The target was an isomerase from Streptomyces, and the binder was a nanobody. The site was a largely hydrophobic surface where a helix, several strands and nearby loops came together, with polar residues at its edges.

Target sequence: MSDITTTVTQYLALWNETDADKRAAGIAELFAPDAPYIDPLAAVEGHEGFGAVVAGAQEQFKGLSFELHGTVDTHHNLARFQWGLVTAPGTEPVAIGFDVLVTGDDGRIKGVYGFLDKVPGA

Starting nanobody sequence: QVQLAESGGGLVQPGGSLRLSCSASGGVLIPYAMGWYRQAPGKQRELVASIRASRGGATNYADSVKGRFTISRDNVEKRVYLEMNNLKPEDTAVYYCNAGTLVDEYWGQGTQVTVSS

Co-folded model of the target and the binder:
């Protein structure tokens, strides 16, 4: 099985992959076929559903990138971590999210469940 | 980009009710925040009510409408609603739907609400 911290790294890389074919291939390798993805802005399932969310986010947040914020905490088949939406690597994030990522027995992502901890404005 | 369309405005007598609706389209992601502003002739646009996609759907209301107006949203249909009760002449304005993403803000074309005898 892949180490779940490595899976989190690969998952975040998908959000920054602008080549649609590479992104689709990465999703298919990393995600179980029916895995849900749920955050405050989208609730979808499956490879095509998640792919659409990533593509939509890239279009909406053009010029911004996603990066790990802090460390990844894990136990059993769960990981929790924060990510930042940044204008440049290592800068103060304009938004901070919090995700729980769940893997199955084969190491593929079975679900991602997200919240927003910091949003722009008041 | 996100496109907003309002409906439900009209003419109503004092003490009456109206329900405004706003649909959001043009994006895969729903807006993080949606709300209603209003602008009466000769006055600045002011917040009426807002609602978030997170934090339990947290709402915020202008003091002048608290207890009379209720904002709600339907994330599946990508709509926001404003239930307006016990309407007063001072509620007469063009009401604008507003949506905020994490990076941008969008406005509808506006719908007229007129409260008059």
């Amino acid at each position: 099985m892949s180490d779940i911290t490595t899976t989190v790294t690969q998952y975040l890389a998908l959000w920054n992959e602008t080549d649609a074919d590479k992104r689709a291939a990465g999703i298919a390798e990393l995600f179980a076929p029916d895995a849900p993805y749920i955050d405050p802005l989208a609730a979808v399932e499956g490879h095509e559903g998640f792919g659409a969310v990533v593509a939509g986010a890239q279009e909406q947040f053009k010029g911004l990138s996603f990066e790990l914020h802090g460390t990844v905490d894990t136990h059993h088949n769960l990981a929790r971590f924060q990510w930042g939406l940044v204008t440049a690597p290592g800068t103060e994030p304009v938004a901070i999210g919090f995700d729980v990522l769940v893997t199955g027995d084969d190491g593929r992502i079975k679900g991602v469940y997200g919240f927003l901890d910091k949003v722009p404005g008041a | 980009q996100v496109q907003l369309a309002e409906s439900g405005g009209g003419l109503v007598q004092p003490g009456g009710s109206l329900r405004l609706s706003c649909s959001a389209s043009g994006g895969v992601l729903i807006p993080y925040a949606m709300g209603w502003y209003r602008q009466a002739p000769g006055k600045q646009r002011e917040l009426v009510a807002s609602i978030r996609a997170s934090r339990g759907g947290a709402t915020n209301y202008a003091d002048s409408v608290k207890g009379r107006f209720t904002i709600s949203r339907d994330n599946v249909e990508k709509r926001v609603y404003l239930e307006m009760n016990n309407l007063k002449p001072e509620d007469t304005a063009v009401y604008y739907c507003n949506a905020g993403t994490l990076v941008d803000e969008y406005w509808g074309q506006g719908t007229q609400v007129t409260v008059s005898s």

All structures and binding outcomes described here were computed, and none was measured. Residues are numbered sequentially along each chain, without an antibody numbering scheme.

In the starting model, the binder's CDR1 placed Val28 against target Gly56, and Leu29 against target Leu41, Ala57 and Phe61. Binder Ile30 lay on target Leu41 and shared a backbone hydrogen bond with it, while binder Tyr32 covered target Leu41, Leu116 and Val119. From CDR2, Ala53 and Ser54 rested on target Pro40, and Arg55 hydrogen-bonded to the backbone of target Asp117. From CDR3, Thr101 met target Gln60, Val103 met target Phe61, and Leu102 nestled among target Leu41, Phe61, Leu116, Val119 and Pro120.

Each step mutated the binder and compared the variant with the parent sequence, meaning the best design up to that point.

Introducing p.Ala33Ser into the binder left its predicted affinity about the same. Neither alanine nor serine at this CDR1 position made lasting contact with the target, so the added hydroxyl apparently had little to act on. The parent sequence was retained.

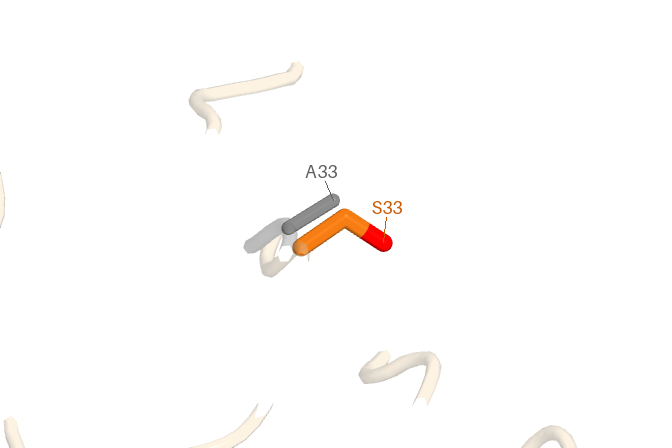
Close-up of p.Ala33Ser, with the old side chain in gray and the new one in orange; target residues, blue in these views, are too distant to appear here. In every panel, a dashed line is a polar contact in that particular model; the description keeps to bonds found in a majority of the models.

The mutations p.Leu29Arg and p.Leu102Val, applied together, yielded a far looser predicted binder and were dropped. Both leucines had touched target Leu41 and Phe61, whereas the variant could not be placed reliably. A charge on a nonpolar surface and a shortened CDR3 side chain were both plausible causes, but their effects could not be separated.

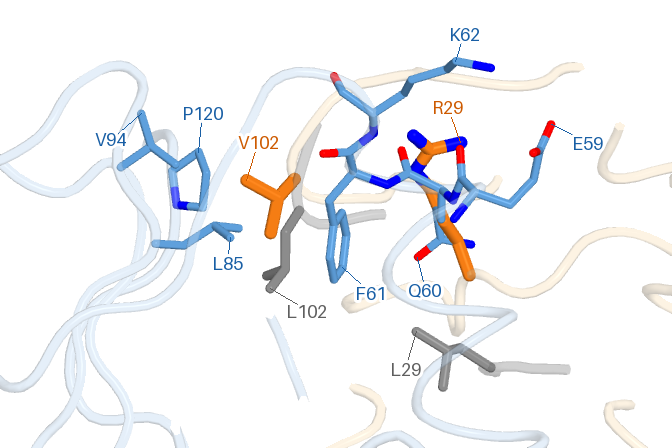
The p.Leu29Arg and p.Leu102Val variant overlaid on the parent's pose, near target Gln60, Phe61, Val94 and Pro120.

The p.Ser54Tyr variant looked like a much worse binder than the parent sequence in the prediction. Serine had fitted against target Pro40, but with tyrosine no dependable binding position emerged. The ring may have been too bulky for this part of CDR2, and serine stayed.

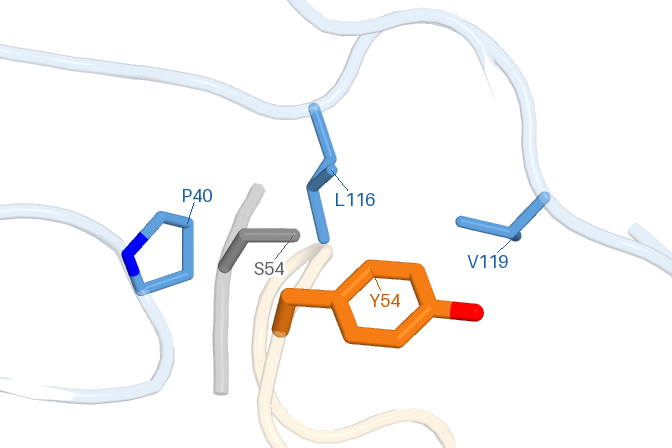
The p.Ser54Tyr mutation with target Pro40, Leu116 and Val119.

Introducing p.Pro31Phe and p.Thr101Gln sharply lowered the predicted affinity. Binder Pro31 had only grazed target Leu41, and Thr101 had rested on target Gln60; the variant's placement was uncertain. Losing a rigid proline might have reshaped CDR1, though the glutamine could also have been responsible. Neither was kept.

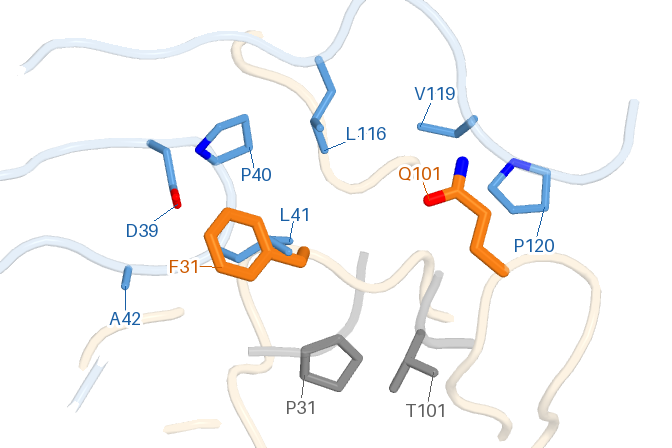
The p.Pro31Phe and p.Thr101Gln variant overlaid on the parent's pose, near target Pro40, Leu41 and Val119.

Next, p.Tyr32Met yielded a much looser binder in the model and was discarded. The tyrosine ring had spanned target Leu41, Leu116 and Val119, while the methionine variant found no convincing fit. Methionine is hydrophobic too, which suggested that a broad, rigid shape mattered here.

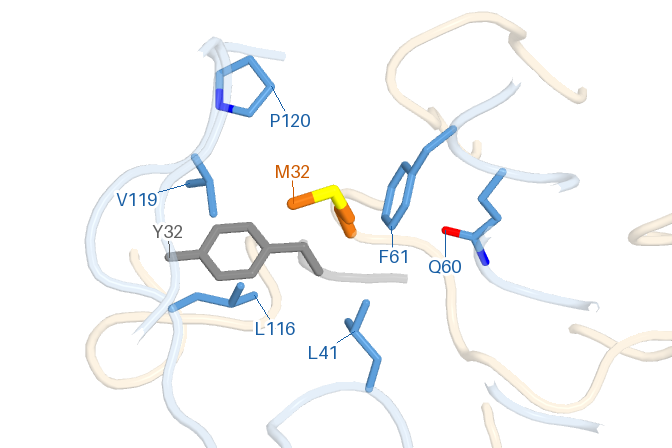
The p.Tyr32Met mutation with target Leu41, Leu116, Val119 and Pro120.

The variant carrying p.Leu29Ile and p.Leu102Ile was predicted to bind far worse than the parent sequence. The leucines' packing around target Leu41 and Phe61 gave way to an unreliable model. Isoleucine matches leucine in size but branches closer to the backbone, so at least one position probably depended on shape. Both leucines remained.

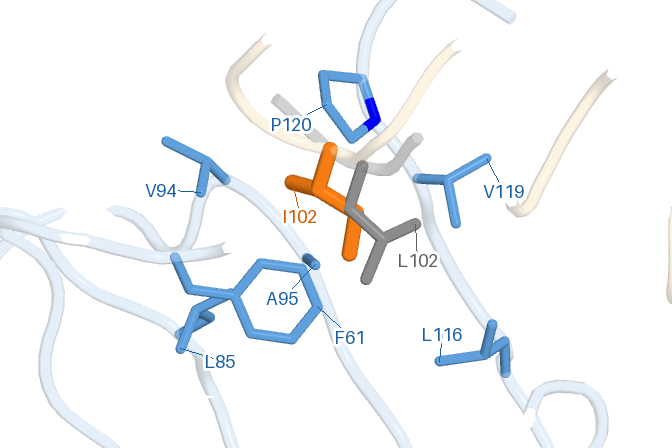
The p.Leu102Ile mutation with target Phe61, Leu85, Val94, Leu116 and Val119.

Introducing p.Leu29Phe greatly reduced the computed affinity, and it was not kept. Leucine had sat among target Leu41, Ala57 and Phe61, but the phenylalanine variant could not be positioned with confidence. That space seemed poorly suited to a larger, flat side chain.

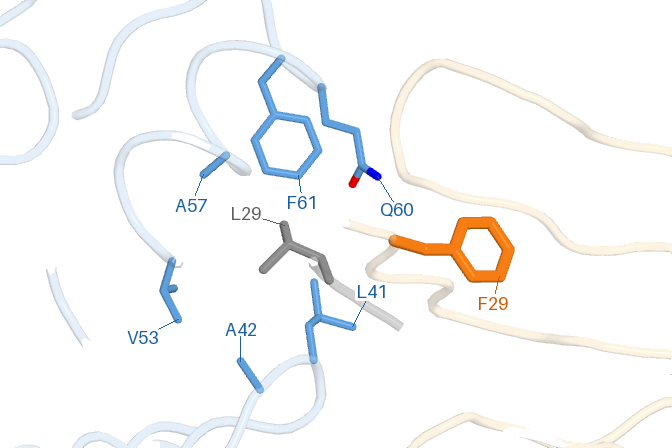
The p.Leu29Phe variant overlaid on the parent's pose, near target Leu41, Val53, Ala57 and Phe61.

Applied to this binder, p.Ser54Gly yielded a tighter predicted binder and entered the parent sequence. Glycine merely brushed target Pro40, where serine had packed, but binder Val103 gained contact with target Leu64. Removing a side chain may have relieved crowding or freed the CDR2 backbone, letting the nanobody settle differently.

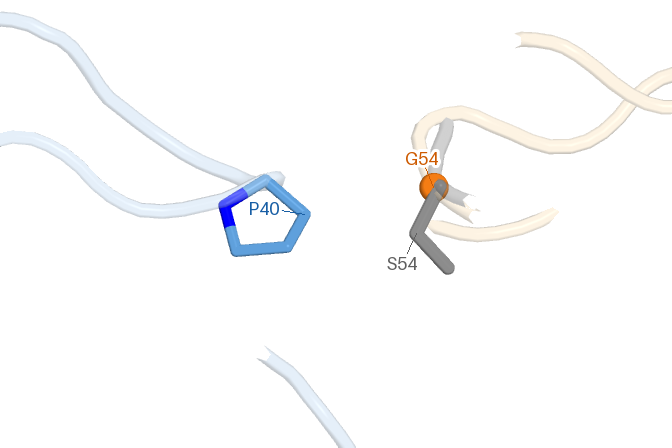
The p.Ser54Gly mutation beside target Pro40.

The p.Thr101Arg variant looked far worse than the parent sequence in the modelling and was set aside. Threonine had lain against target Gln60, and with arginine the complex became uncertain. A long, charged side chain may have been hard to accommodate, although no contacts were available to confirm this.

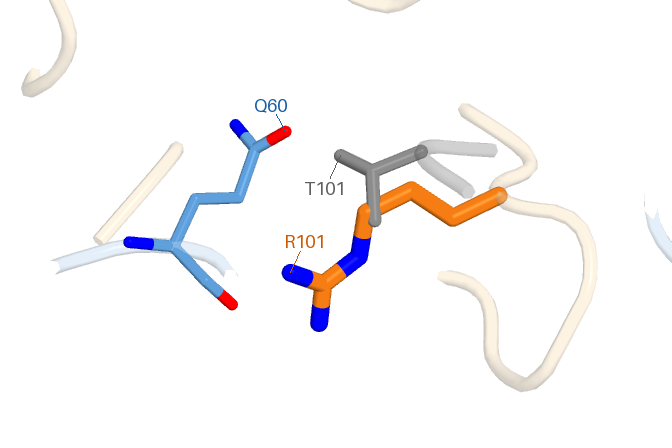
The p.Thr101Arg variant overlaid on the parent's pose, beside target Gln60.

Introducing p.Thr101Tyr and p.Asp104Asn raised the predicted affinity, and both were carried forward. Tyrosine continued to pack against target Gln60. Binder Asp104 had hardly reached that glutamine, whereas asparagine hydrogen-bonded to its side chain and backbone. An amide can donate hydrogen bonds as a carboxylate cannot, which may have helped, but neither mutation was tested alone.

CDR1 shifted as well. Binder Val28 moved from target Gly56 to Ala52, and binder Leu29 gained target Gly56 and Gln60 while losing Phe61.

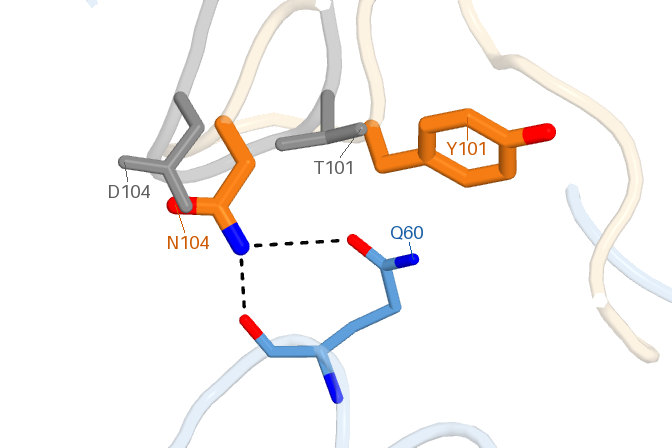
The p.Thr101Tyr and p.Asp104Asn mutations around target Gln60.

The mutation p.Arg52Leu yielded a tighter binder in the prediction and joined the parent sequence. Neither residue at this CDR2 position made persistent contact with the target. Elsewhere, binder Leu29 regained target Phe61, and binder Ile30 lost a contact with target Ala42. The effect was presumably indirect, and the contacts did not fully explain it.

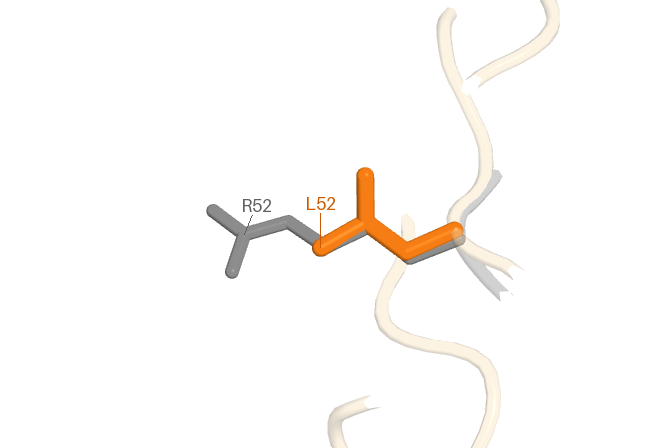
The p.Arg52Leu mutation, with no target residue near enough to be drawn.

The p.Asn104Thr variant looked neither better nor worse than the parent sequence in predicted binding, so asparagine stayed. Threonine still hydrogen-bonded to the side chain of target Gln60 but no longer to its backbone, and binder Leu29 lost target Phe61. A different small polar group appeared sufficient.

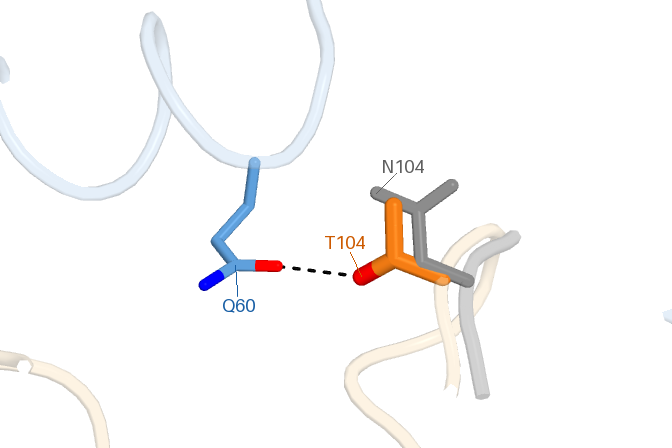
The p.Asn104Thr mutation beside target Gln60.

Introducing p.Leu29Val lowered the modelled affinity, and leucine was retained. Leucine had reached target Leu41, Gly56, Ala57, Gln60 and Phe61, whereas valine touched only Gly56. A new contact between binder Val28 and target Val44 apparently did not compensate. Taken with the phenylalanine result, this suggested a space closely matched to leucine.

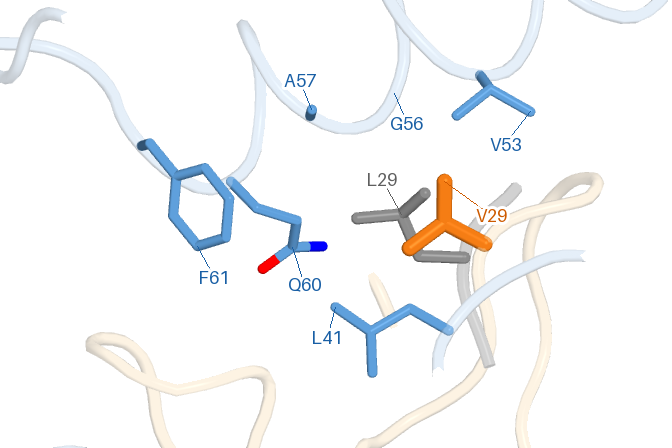
The p.Leu29Val mutation with target Leu41, Gly56, Ala57, Gln60 and Phe61.

Applied to the parent sequence, p.Asn104His yielded a binder predicted to be about equivalent, and it was not adopted. Histidine kept the hydrogen bond to the backbone of target Gln60 and gave up the one to its side chain, the reverse of threonine. Either part of the glutamine seemed an adequate partner.

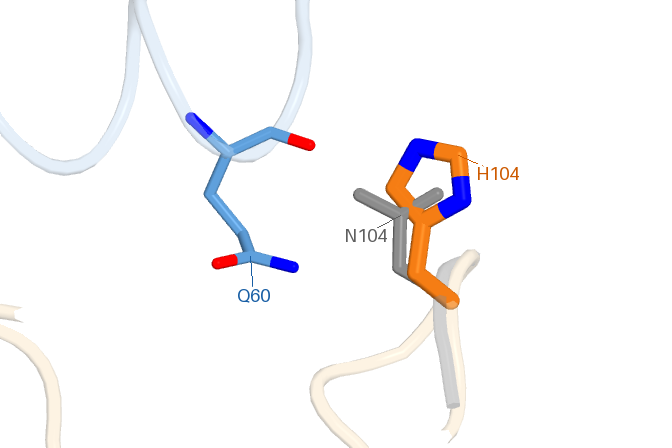
The p.Asn104His mutation beside target Gln60.

The p.Tyr32Ser variant looked like a far weaker binder in the model and was rejected. Tyrosine by now covered target Pro40, Leu41, Leu116 and Val119, while serine reached only Leu41. Binder Leu102 also lost target Leu116, hinting that the ring helped support the neighboring CDR3 packing.

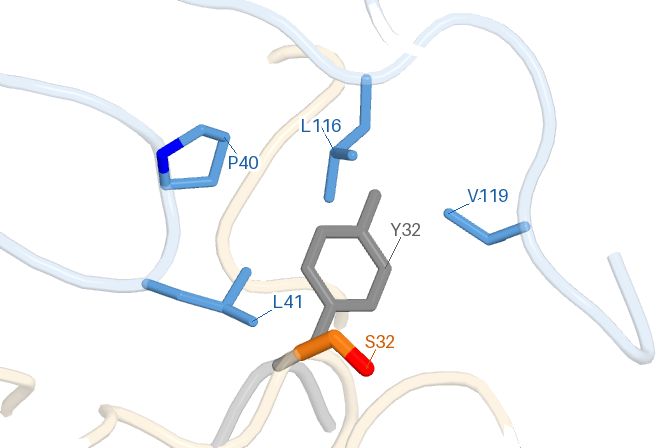
The p.Tyr32Ser mutation with target Pro40, Leu41, Leu116 and Val119.

Introducing p.Val28Asn cut the predicted affinity severely, so valine remained. It had rested on Ala52 in the target's helix, and the asparagine variant had no trustworthy placement. A polar amide may have suited that nonpolar spot poorly, or it may have altered the CDR1 conformation.

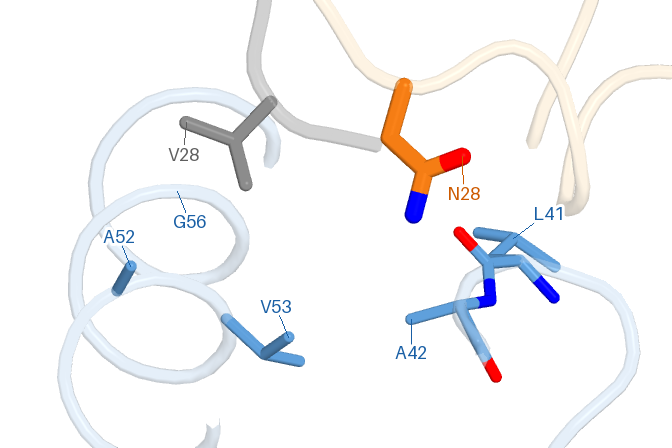
The p.Val28Asn variant overlaid on the parent's pose, near target Ala52, Val53 and Gly56.

Together, p.Ile30Arg and p.Tyr101Gly yielded a looser predicted binder, and neither was kept. Arginine preserved isoleucine's packing and backbone hydrogen bond with target Leu41 and added a bond to the backbone of target Pro40. Glycine lost tyrosine's contact with target Gln60, while target Gly56 exchanged binder Leu29 for Val28. The missing ring was a plausible cause, but the paired change left this unproven.

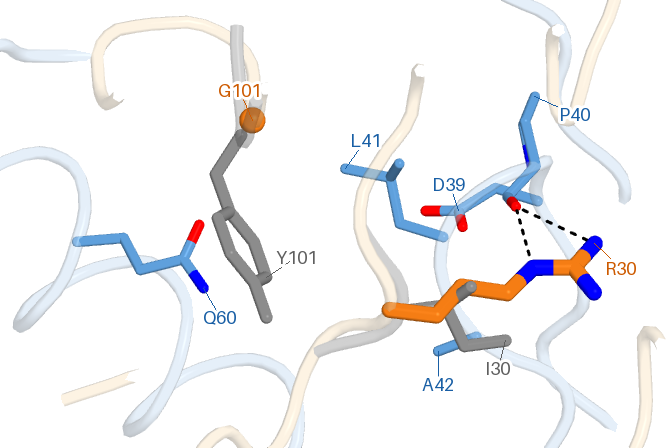
The p.Ile30Arg and p.Tyr101Gly mutations with target Pro40, Leu41 and Gln60.

The p.Gly54Phe variant was computed to be a far worse binder than the parent sequence, and glycine stayed. Where glycine had skimmed target Pro40, phenylalanine packed against Pro40, Leu116 and Val119. However, binder Tyr32 and Ala53 lost target Pro40, and binder Leu29 lost target Gly56. The ring seemed to gain its contacts by displacing other residues, consistent with the earlier tyrosine result.

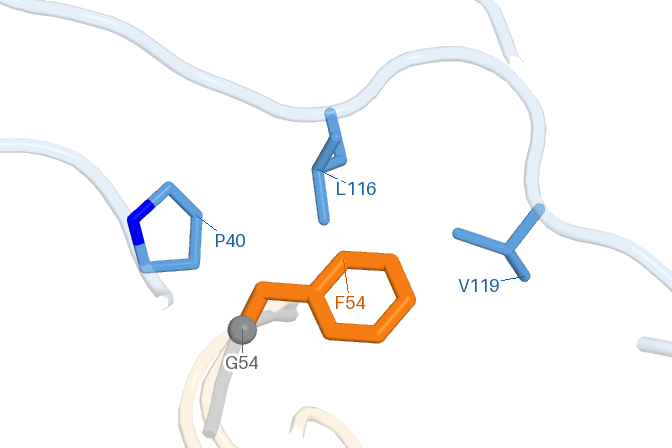
The p.Gly54Phe mutation with target Pro40, Leu116 and Val119.

Introducing p.Tyr32His greatly lowered the predicted affinity, and tyrosine was retained. Histidine touched only target Val119, giving up Pro40, Leu41 and Leu116, and target Gly56 again exchanged binder Leu29 for Val28. A smaller, more polar ring apparently could not cover this hydrophobic patch.

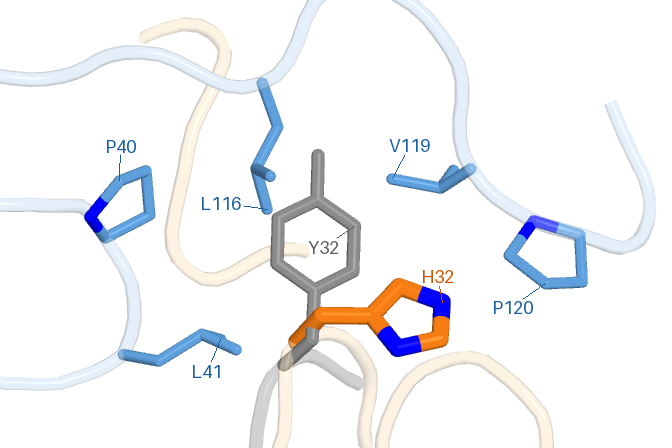
The p.Tyr32His mutation with target Pro40, Leu41, Leu116 and Val119.

The best design overall carried p.Arg52Leu, p.Ser54Gly, p.Thr101Tyr and p.Asp104Asn. It was predicted to bind far better than the starting nanobody, and its interface was modelled with confidence.

Final nanobody sequence: QVQLAESGGGLVQPGGSLRLSCSASGGVLIPYAMGWYRQAPGKQRELVASILAGRGGATNYADSVKGRFTISRDNVEKRVYLEMNNLKPEDTAVYYCNAGYLVNEYWGQGTQVTVSS

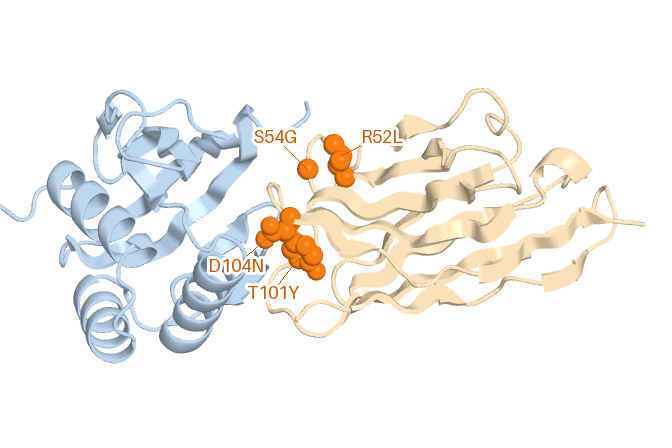
The whole final complex, with the target in pale blue, the binder in pale orange and the side chains that differ from the start as orange spheres.

For this target, the predictions favored a closely fitted hydrophobic core. Binder Leu29 lay between target Leu41, Phe61 and the helix, and Tyr32 spread its large ring over target Pro40, Leu41, Leu116 and Val119. Binder Leu102 also occupied this core, although it was never changed alone. Small nonpolar residues flanked it, with binder Val28 on target Ala52 and binder Val103 on target Phe61, Leu64 and Val94.

Around the edge, the favored design hydrogen-bonded through binder Ile30 to the backbone of target Leu41, and through binder Arg55 to the backbones of target Leu116 and Asp117. Target Gln60 was met by binder Tyr101, by a hydrogen bond from binder Tyr106, and by a neutral polar residue at position 104, where asparagine, threonine and histidine performed similarly. In CDR2, the predictions preferred glycine at position 54 and leucine over arginine at position 52.

The changes they disfavored were aromatic bulk at binder position 54, arginine at 101, asparagine at 28, a larger or smaller side chain at 29, and replacements for Tyr32 that lacked its broad hydrophobic ring.